# Mutating a minibinder against an HTH cro/C1-type protein

The target, a bacterial HTH cro/C1-type domain-containing protein: MQKRTVQRGRPAGSTTFDAELAQAFGVAVRALRTERGIAQETLANLAGIERSHMGKIERGEHAPTLAIIFKIAGALECSTAALMAEAENRLSASET

The starting binder, 72 residues long: SKEELDRKLKLLDEDLPELEPANRRLMARFRKKFKGSPEGQKKIEKYSKDMIREIRAVMPEVREARRRVRAS

A model of the two together, with the target as the first chain:
């Protein structure tokens, strides 16, 4: 087992681009949400996204569309570019 | 409200020029990560092109909506 547990709590061994992209966005959204002290349900409401869909995004089951990324960034009160940068940053942290 | 809508559209309009560079940086990281995977490279290219297409399609719509709100 890796000493870094966050990465291992999700996928069942997938290493495809699609899986990694979805995970990077999911980790980024969760990180920005938790920094702000916002419950997942609250973020979904603020973004106008169904709760189940928000859960799938945070779990990295599907990368969000551009429209969904806009809604989440707006609800987090950050730019869409900043959300993408956070996903990039979370990818770097996972490569140690 | 009109003021809230204007604020949201302003943020989107200011965000749009930064999206293509941000997408480029993220995709560059994935291109490196999947360097030995031709299938991965193909999917990265497709995603990047689709994202750029969407960004460019949204830009004029946001600008027009903002003009209409501010003119009303």
């Amino acid at each position: 087992m890796q000493k870094r547990t966050v990465q291992r709590g999700r996928p069942a061994g997938s290493t495809t681009f699609d899986a990694e992209l979805a995970q990077a966005f999911g980790v980024a959204v969760r990180a920005l949400r938790t920094e702000r002290g916002i419950a997942q349900e609250t973020l979904a409401n603020l973004a106008g996204i169904e709760r189940s869909h928000m859960g799938k995004i945070e779990r990295g089951e599907h990368a969000p569309t551009l429209a969904i990324i806009f809604k989440i960034a707006g609800a987090l009160e950050c730019s869409t570019a900043a959300l993408m940068a956070e996903a990039e940053n979370r990818l770097s942290a996972s490569e140690t | 409200s009109k003021e809230e809508l204007d604020r949201k559209l302003k943020l989107l309009d200011e965000d749009l020029p930064e999206l293509e560079p941000a997408n480029r940086r993220l995709m560059a990281r994935f291109r490196k990560k999947f360097k030995g995977s031709p299938e991965g490279q193909k999917k990265i290219e497709k995603y990047s092109k689709d994202m750029i297409r969407e960004i460019r399609a949204v830009m004029p719509e946001v600008r027009e909506a903002r003009r209409r709100v501010r003119a009303s």

The target site combines helical residues, including Phe17, Glu20, Leu66, Phe70, Ala81, Met84 and Glu88, with loop residues such as Thr16 and Pro64. The binder meets it with two helices.

All structures and outcomes here are computed, not measured in the lab. Each mutant is made from, and compared with, the template: the best binder so far. Residues are the binder's unless marked as the target's.

## Arginine 29 to lysine, phenylalanine 34 to alanine

Do these first-helix mutations hurt binding?

Prediction: Yes, severely. Lys29 keeps a hydrogen bond to target Ser92 and trades a salt bridge with target Glu95 for one with Glu88. Ala34 loses the ring's packing against target Thr15, Thr16, Phe17 and Glu20. That loss seems the likelier cause, though neither mutation is tested alone.

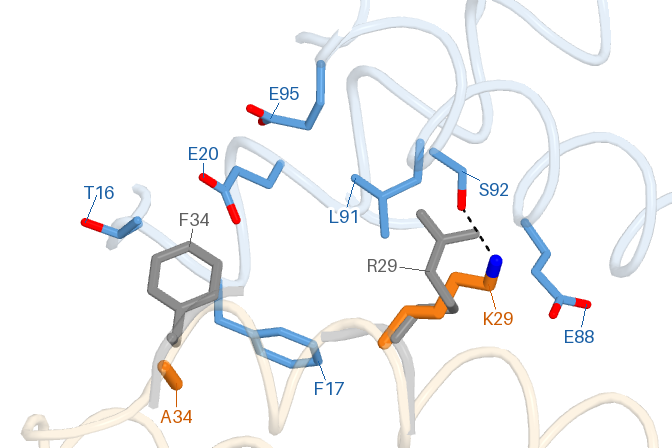
Arginine 29 to lysine and phenylalanine 34 to alanine near target Phe17 and Glu88, with old side chains gray, new ones orange and target residues blue. In every panel, a dashed line is a polar contact in that particular model; the text goes by what most predictions agree on, which may be fewer bonds.

## Alanine 22 to valine, leucine 26 to lysine

Would this mutant be preferred over the template?

Prediction: No, the template binds far better. In its first helix, Ala22 rests on target Ala81 and Met84, and Leu26 on target Phe25 and Glu88. The mutant has no reliable placement to inspect, but a charge at 26 may suit that partly nonpolar surface poorly.

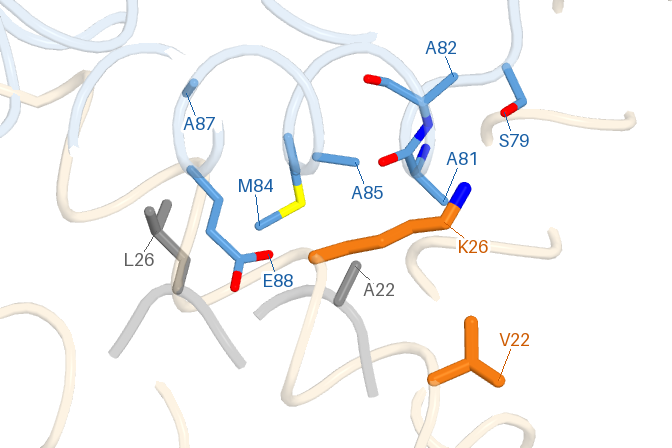
Alanine 22 to valine and leucine 26 to lysine, overlaid on the template's pose near target Ala81, Met84 and Glu88.

## Lysine 43 to tyrosine, glutamate 54 to leucine

Could you tell me whether these second-helix mutations improve affinity?

Prediction: No, affinity is about steady. Tyr43 gives up a salt bridge to target Asp18 and only grazes target Phe17, while Leu54 lies against target Leu66 as glutamate does. Either both matter little or their effects cancel. The template stays.

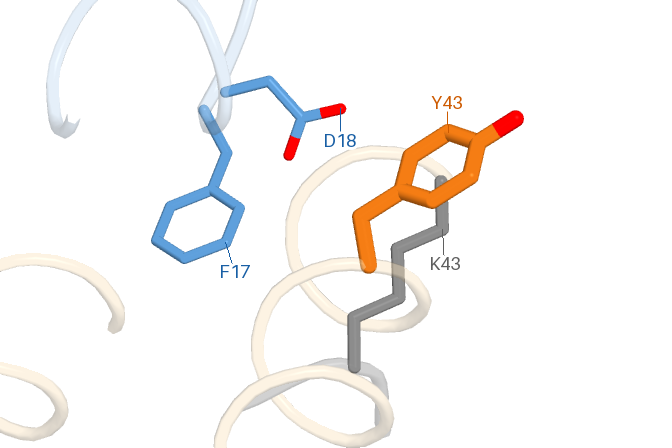
Lysine 43 to tyrosine beside target Phe17 and Asp18.

## Lysine 33 to arginine, glycine 40 to asparagine

Which binds more tightly, this mutant or the template?

Prediction: The mutant, which becomes the template. In the first helix, Arg33 keeps lysine's packing and adds salt bridges to target Glu20 and Glu95, despite nearing the positive target Arg10. In the second, where glycine hardly reaches the target, Asn40 meets target Thr16 and hydrogen-bonds to the backbone of target Phe17. Either gain could be responsible.

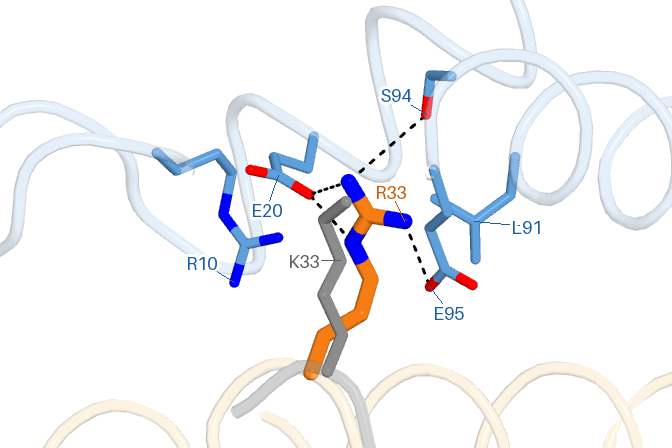
Lysine 33 to arginine among target Arg10, Glu20 and Glu95.

## Phenylalanine 30 to valine, tyrosine 47 to leucine

Should this pair go into affinity maturation?

Prediction: No, it seems to undermine binding badly. Phe30, in the first helix, spans target Phe17, Glu20, Leu21 and Leu91; valine reaches only Phe17 and Leu91. In the second helix, Leu47 loses tyrosine's contact with target Leu21 and its hydrogen bond to the backbone of target Pro64. Nonpolar character apparently cannot replace the rings' reach.

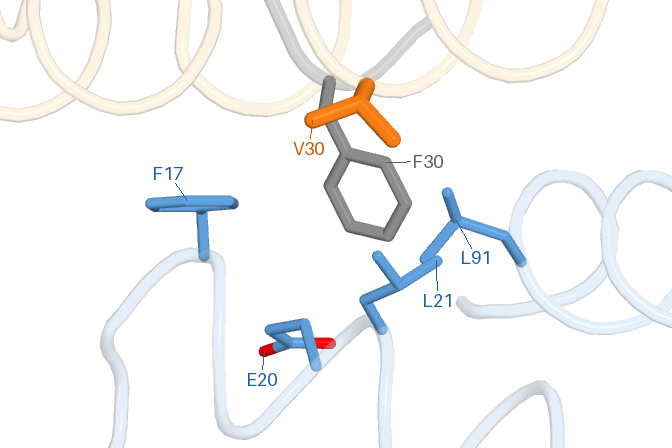
Phenylalanine 30 to valine near target Phe17, Leu21 and Leu91.

## Phenylalanine 30 to serine, methionine 51 to phenylalanine

Do these mutations weaken binding?

Prediction: Yes, greatly. Small, polar Ser30 retains only the contact with target Phe17. Phe51, in the second helix, touches target Leu66 and Ile69 as methionine does. The lost packing at 30 is a plausible cause, but the new ring may also contribute.

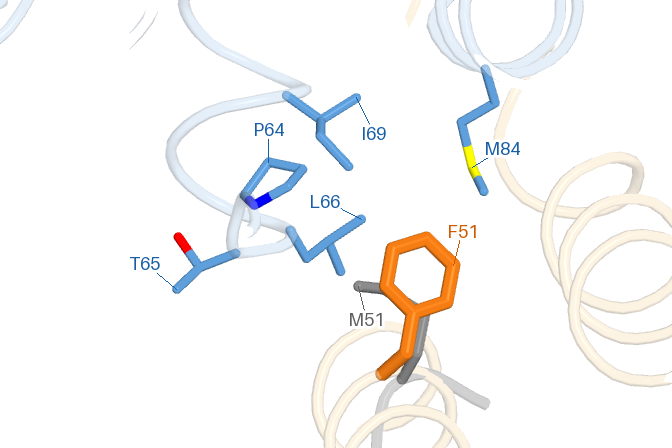
Methionine 51 to phenylalanine beside target Leu66 and Ile69.

## Methionine 51 to tyrosine

Would the Tyr51 mutant be preferred for engaging the target?

Prediction: No, the template binds much better. Tyr51 keeps target Leu66 but exchanges target Ile69 for Met84. Elsewhere, Tyr47 loses its hydrogen bond to target Pro64, and Asn40 its contact with target Thr16. A rigid ring may unsettle the second helix where flexible methionine fits.

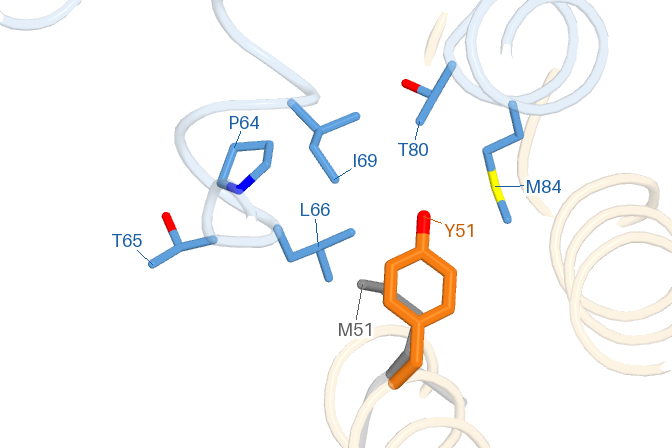
Methionine 51 to tyrosine among target Leu66, Ile69 and Met84.

## Aspartate 15 to glutamate, leucine 19 to alanine

Please tell me, do these first-helix mutations improve affinity?

Prediction: No, affinity drops. The longer Glu15 preserves aspartate's hydrogen bonds to target Thr80 but loses the one to the backbone of target Ala81. Ala19 merely brushes target Thr80 and Met84, which leucine packs against. Either loss could matter.

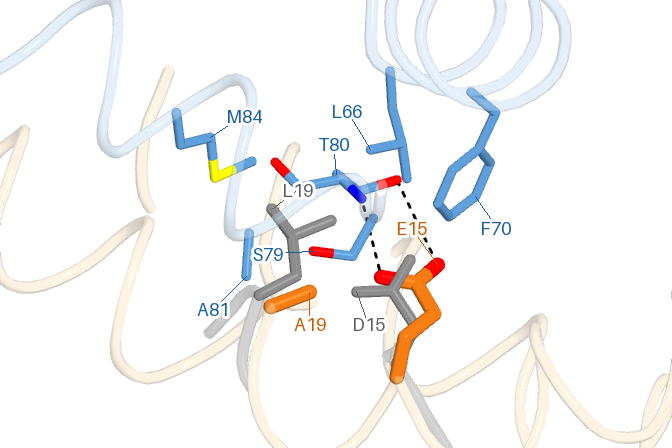
Aspartate 15 to glutamate and leucine 19 to alanine near target Thr80, Ala81 and Met84.

## Leucine 16 to alanine

Compare the Ala16 mutant with the template: which binds more tightly?

Prediction: The template does. Its first-helix Leu16 lies against target Phe70, while alanine makes no lasting contact. Leu19 picks up that ring, apparently without making good the lost hydrophobic packing.

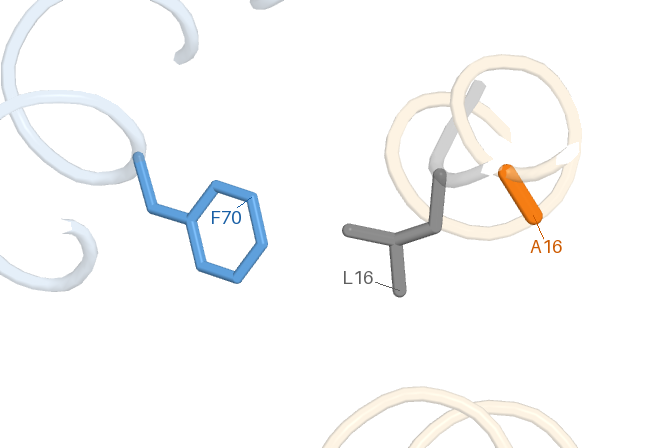
Leucine 16 to alanine beside target Phe70.

## Alanine 22 to tyrosine, isoleucine 44 to phenylalanine

Do these mutations belong in the maturation round?

Prediction: No, they seem very damaging. In the template, Ala22 touches target Ala81, and second-helix Ile44 touches target Phe17. The mutant's pose is too uncertain to interpret, though either ring might crowd a close fit.

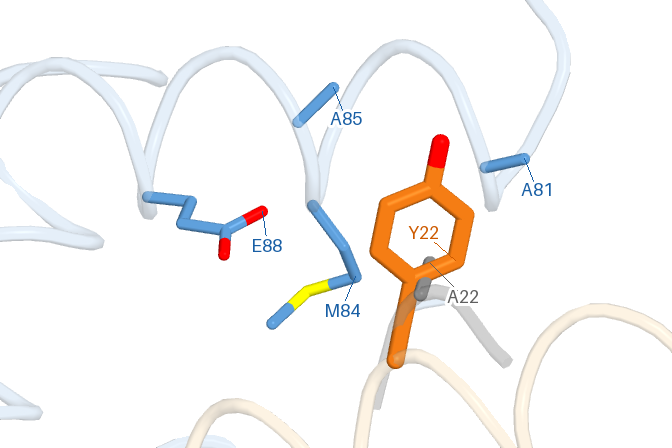
Alanine 22 to tyrosine near target Ala81, Met84 and Ala85.

## Leucine 19 to alanine

Does leucine 19 to alanine hurt binding on its own?

Prediction: Yes, it does. Ala19 keeps target Thr80 but loses target Met84, although other binder residues gain contact with that methionine. Leucine's nonpolar bulk seems useful here, and its removal could explain the earlier drop alongside Glu15.

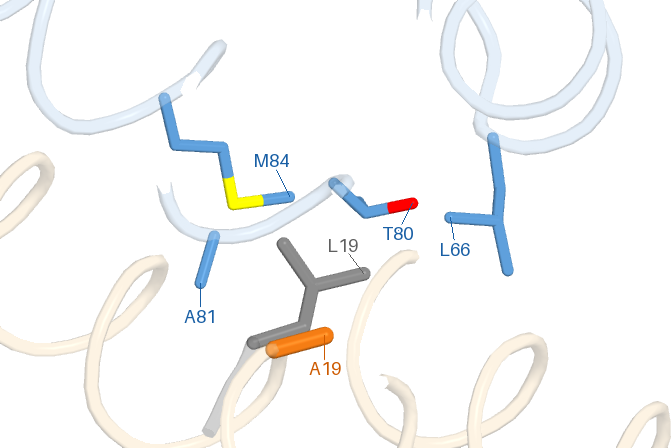
Leucine 19 to alanine near target Thr80 and Met84.

## Phenylalanine 30 to arginine, phenylalanine 34 to leucine

Would this mutant be favored over the template?

Prediction: No, the template binds far better. Both its rings pack against target Phe17 and Glu20, whereas the mutant finds no dependable pose. Adding charge and removing aromatic surface probably spoils this cluster, consistent with the earlier mutants at both positions.

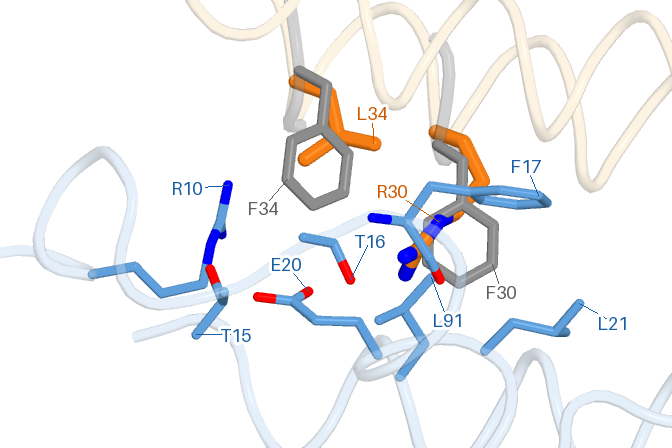
Phenylalanine 30 to arginine and phenylalanine 34 to leucine, overlaid on the template's pose near target Phe17 and Glu20.

## Leucine 16 to serine

Could you say whether leucine 16 to serine improves affinity?

Prediction: No, affinity falls. Like alanine, serine loses leucine's hold on target Phe70. Two small replacements, one nonpolar and one polar, suggest that this position needs length to reach the ring.

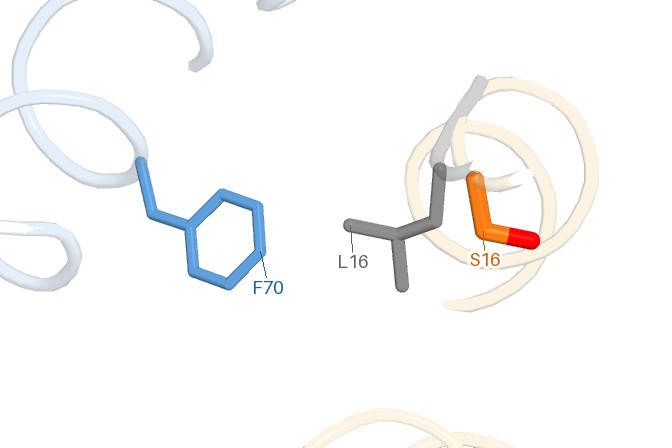
Leucine 16 to serine beside target Phe70.

## Alanine 22 to isoleucine, asparagine 23 to leucine

Between this mutant and the template, which binds more tightly?

Prediction: The mutant, so both first-helix mutations carry forward. Ile22 extends alanine's contact with target Ala81 to Met84 and Ala85. Leu23 settles against target Met84, which asparagine only skims. Fuller coverage of this nonpolar patch probably helps, though the credit cannot be divided. Position 22 evidently has some room, so the setback with Val22 may stem from its partner, Lys26.

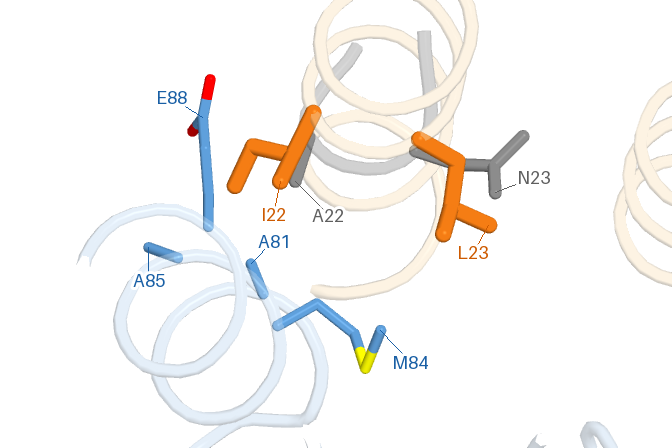
Alanine 22 to isoleucine and asparagine 23 to leucine near target Ala81, Met84 and Ala85.

## Proline 21 to valine

Should proline 21 to valine go into affinity maturation?

Prediction: Yes, it seems to boost binding, and the mutant becomes the template. Contacts do not explain this: neither residue steadily touches the target, and Leu23 and Arg29 lose packing on target Met84 and Leu91, respectively. Proline lacks a backbone hydrogen-bond donor, so replacing it may steady the first helix.

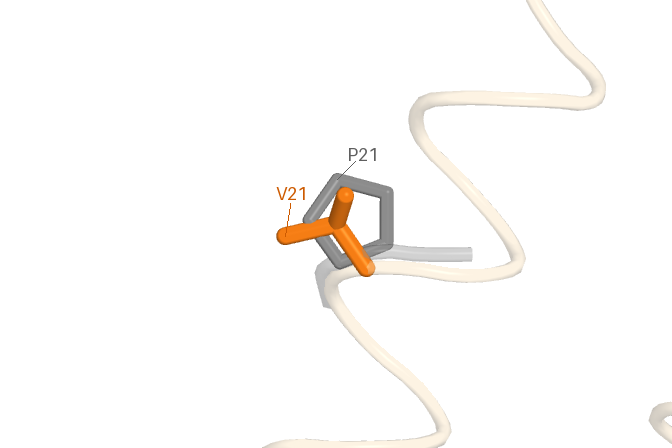
Proline 21 to valine, with no target residue close enough to draw.

## Arginine 29 to phenylalanine

Does arginine 29 to phenylalanine hurt binding?

Prediction: No, binding is essentially unchanged. Phe29 exchanges arginine's salt bridge to target Glu88 for packing against target Leu91 and Glu95. The two kinds of contact may be worth about the same here. The template keeps Arg29.

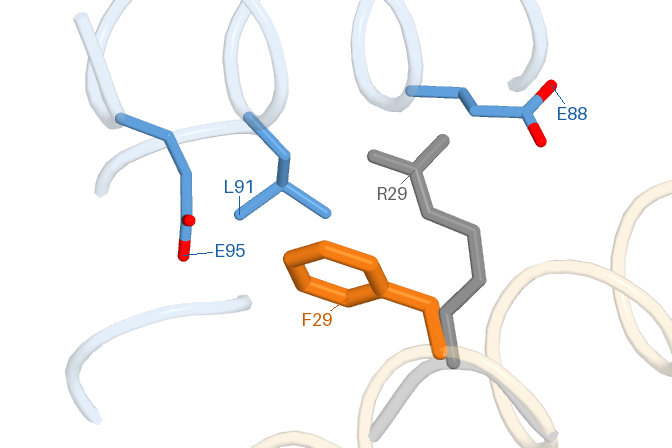
Arginine 29 to phenylalanine near target Glu88, Leu91 and Glu95.

## What this target wants from a binder

The best design overall is: SKEELDRKLKLLDEDLPELEVILRRLMARFRKRFKGSPENQKKIEKYSKDMIREIRAVMPEVREARRRVRAS

It carries Val21, Ile22, Leu23, Arg33 and Asn40. Its interface is confidently modelled, and it is predicted to bind far better than the starting binder.

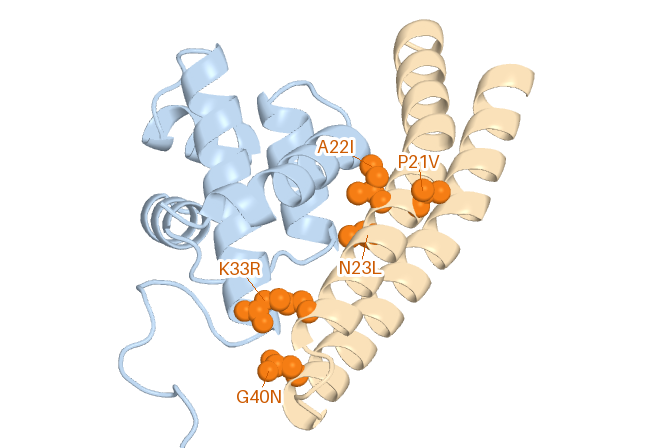
The final complex, with the target pale blue, the binder pale orange and side chains that differ from the start as orange spheres.

The predictions favor aromatic Phe30, Phe34 and Tyr47 around target Phe17, although these are only ever mutated in pairs. They also favor aliphatic side chains long enough to reach the target's nonpolar surfaces: Leu16 on target Phe70, Leu19 and Ile22 on the patch around target Ala81 and Met84, and flexible Met51 on target Leu66.

Among polar contacts, the favored design has Asp15 hydrogen-bonded to target Thr80 and Ala81, Arg33 paired with target Glu20, and Asn40 bonded to the backbone of target Phe17. Away from the interface, valine is preferred to proline at 21, and positions 29, 43 and 54 appear more forgiving.

The predictions argue against shrinking Leu16 or Leu19, removing the aromatic rings, or placing tyrosine at 51. Lysine at 26 and rings at 22 or 44 are also suspect, though none is tested alone.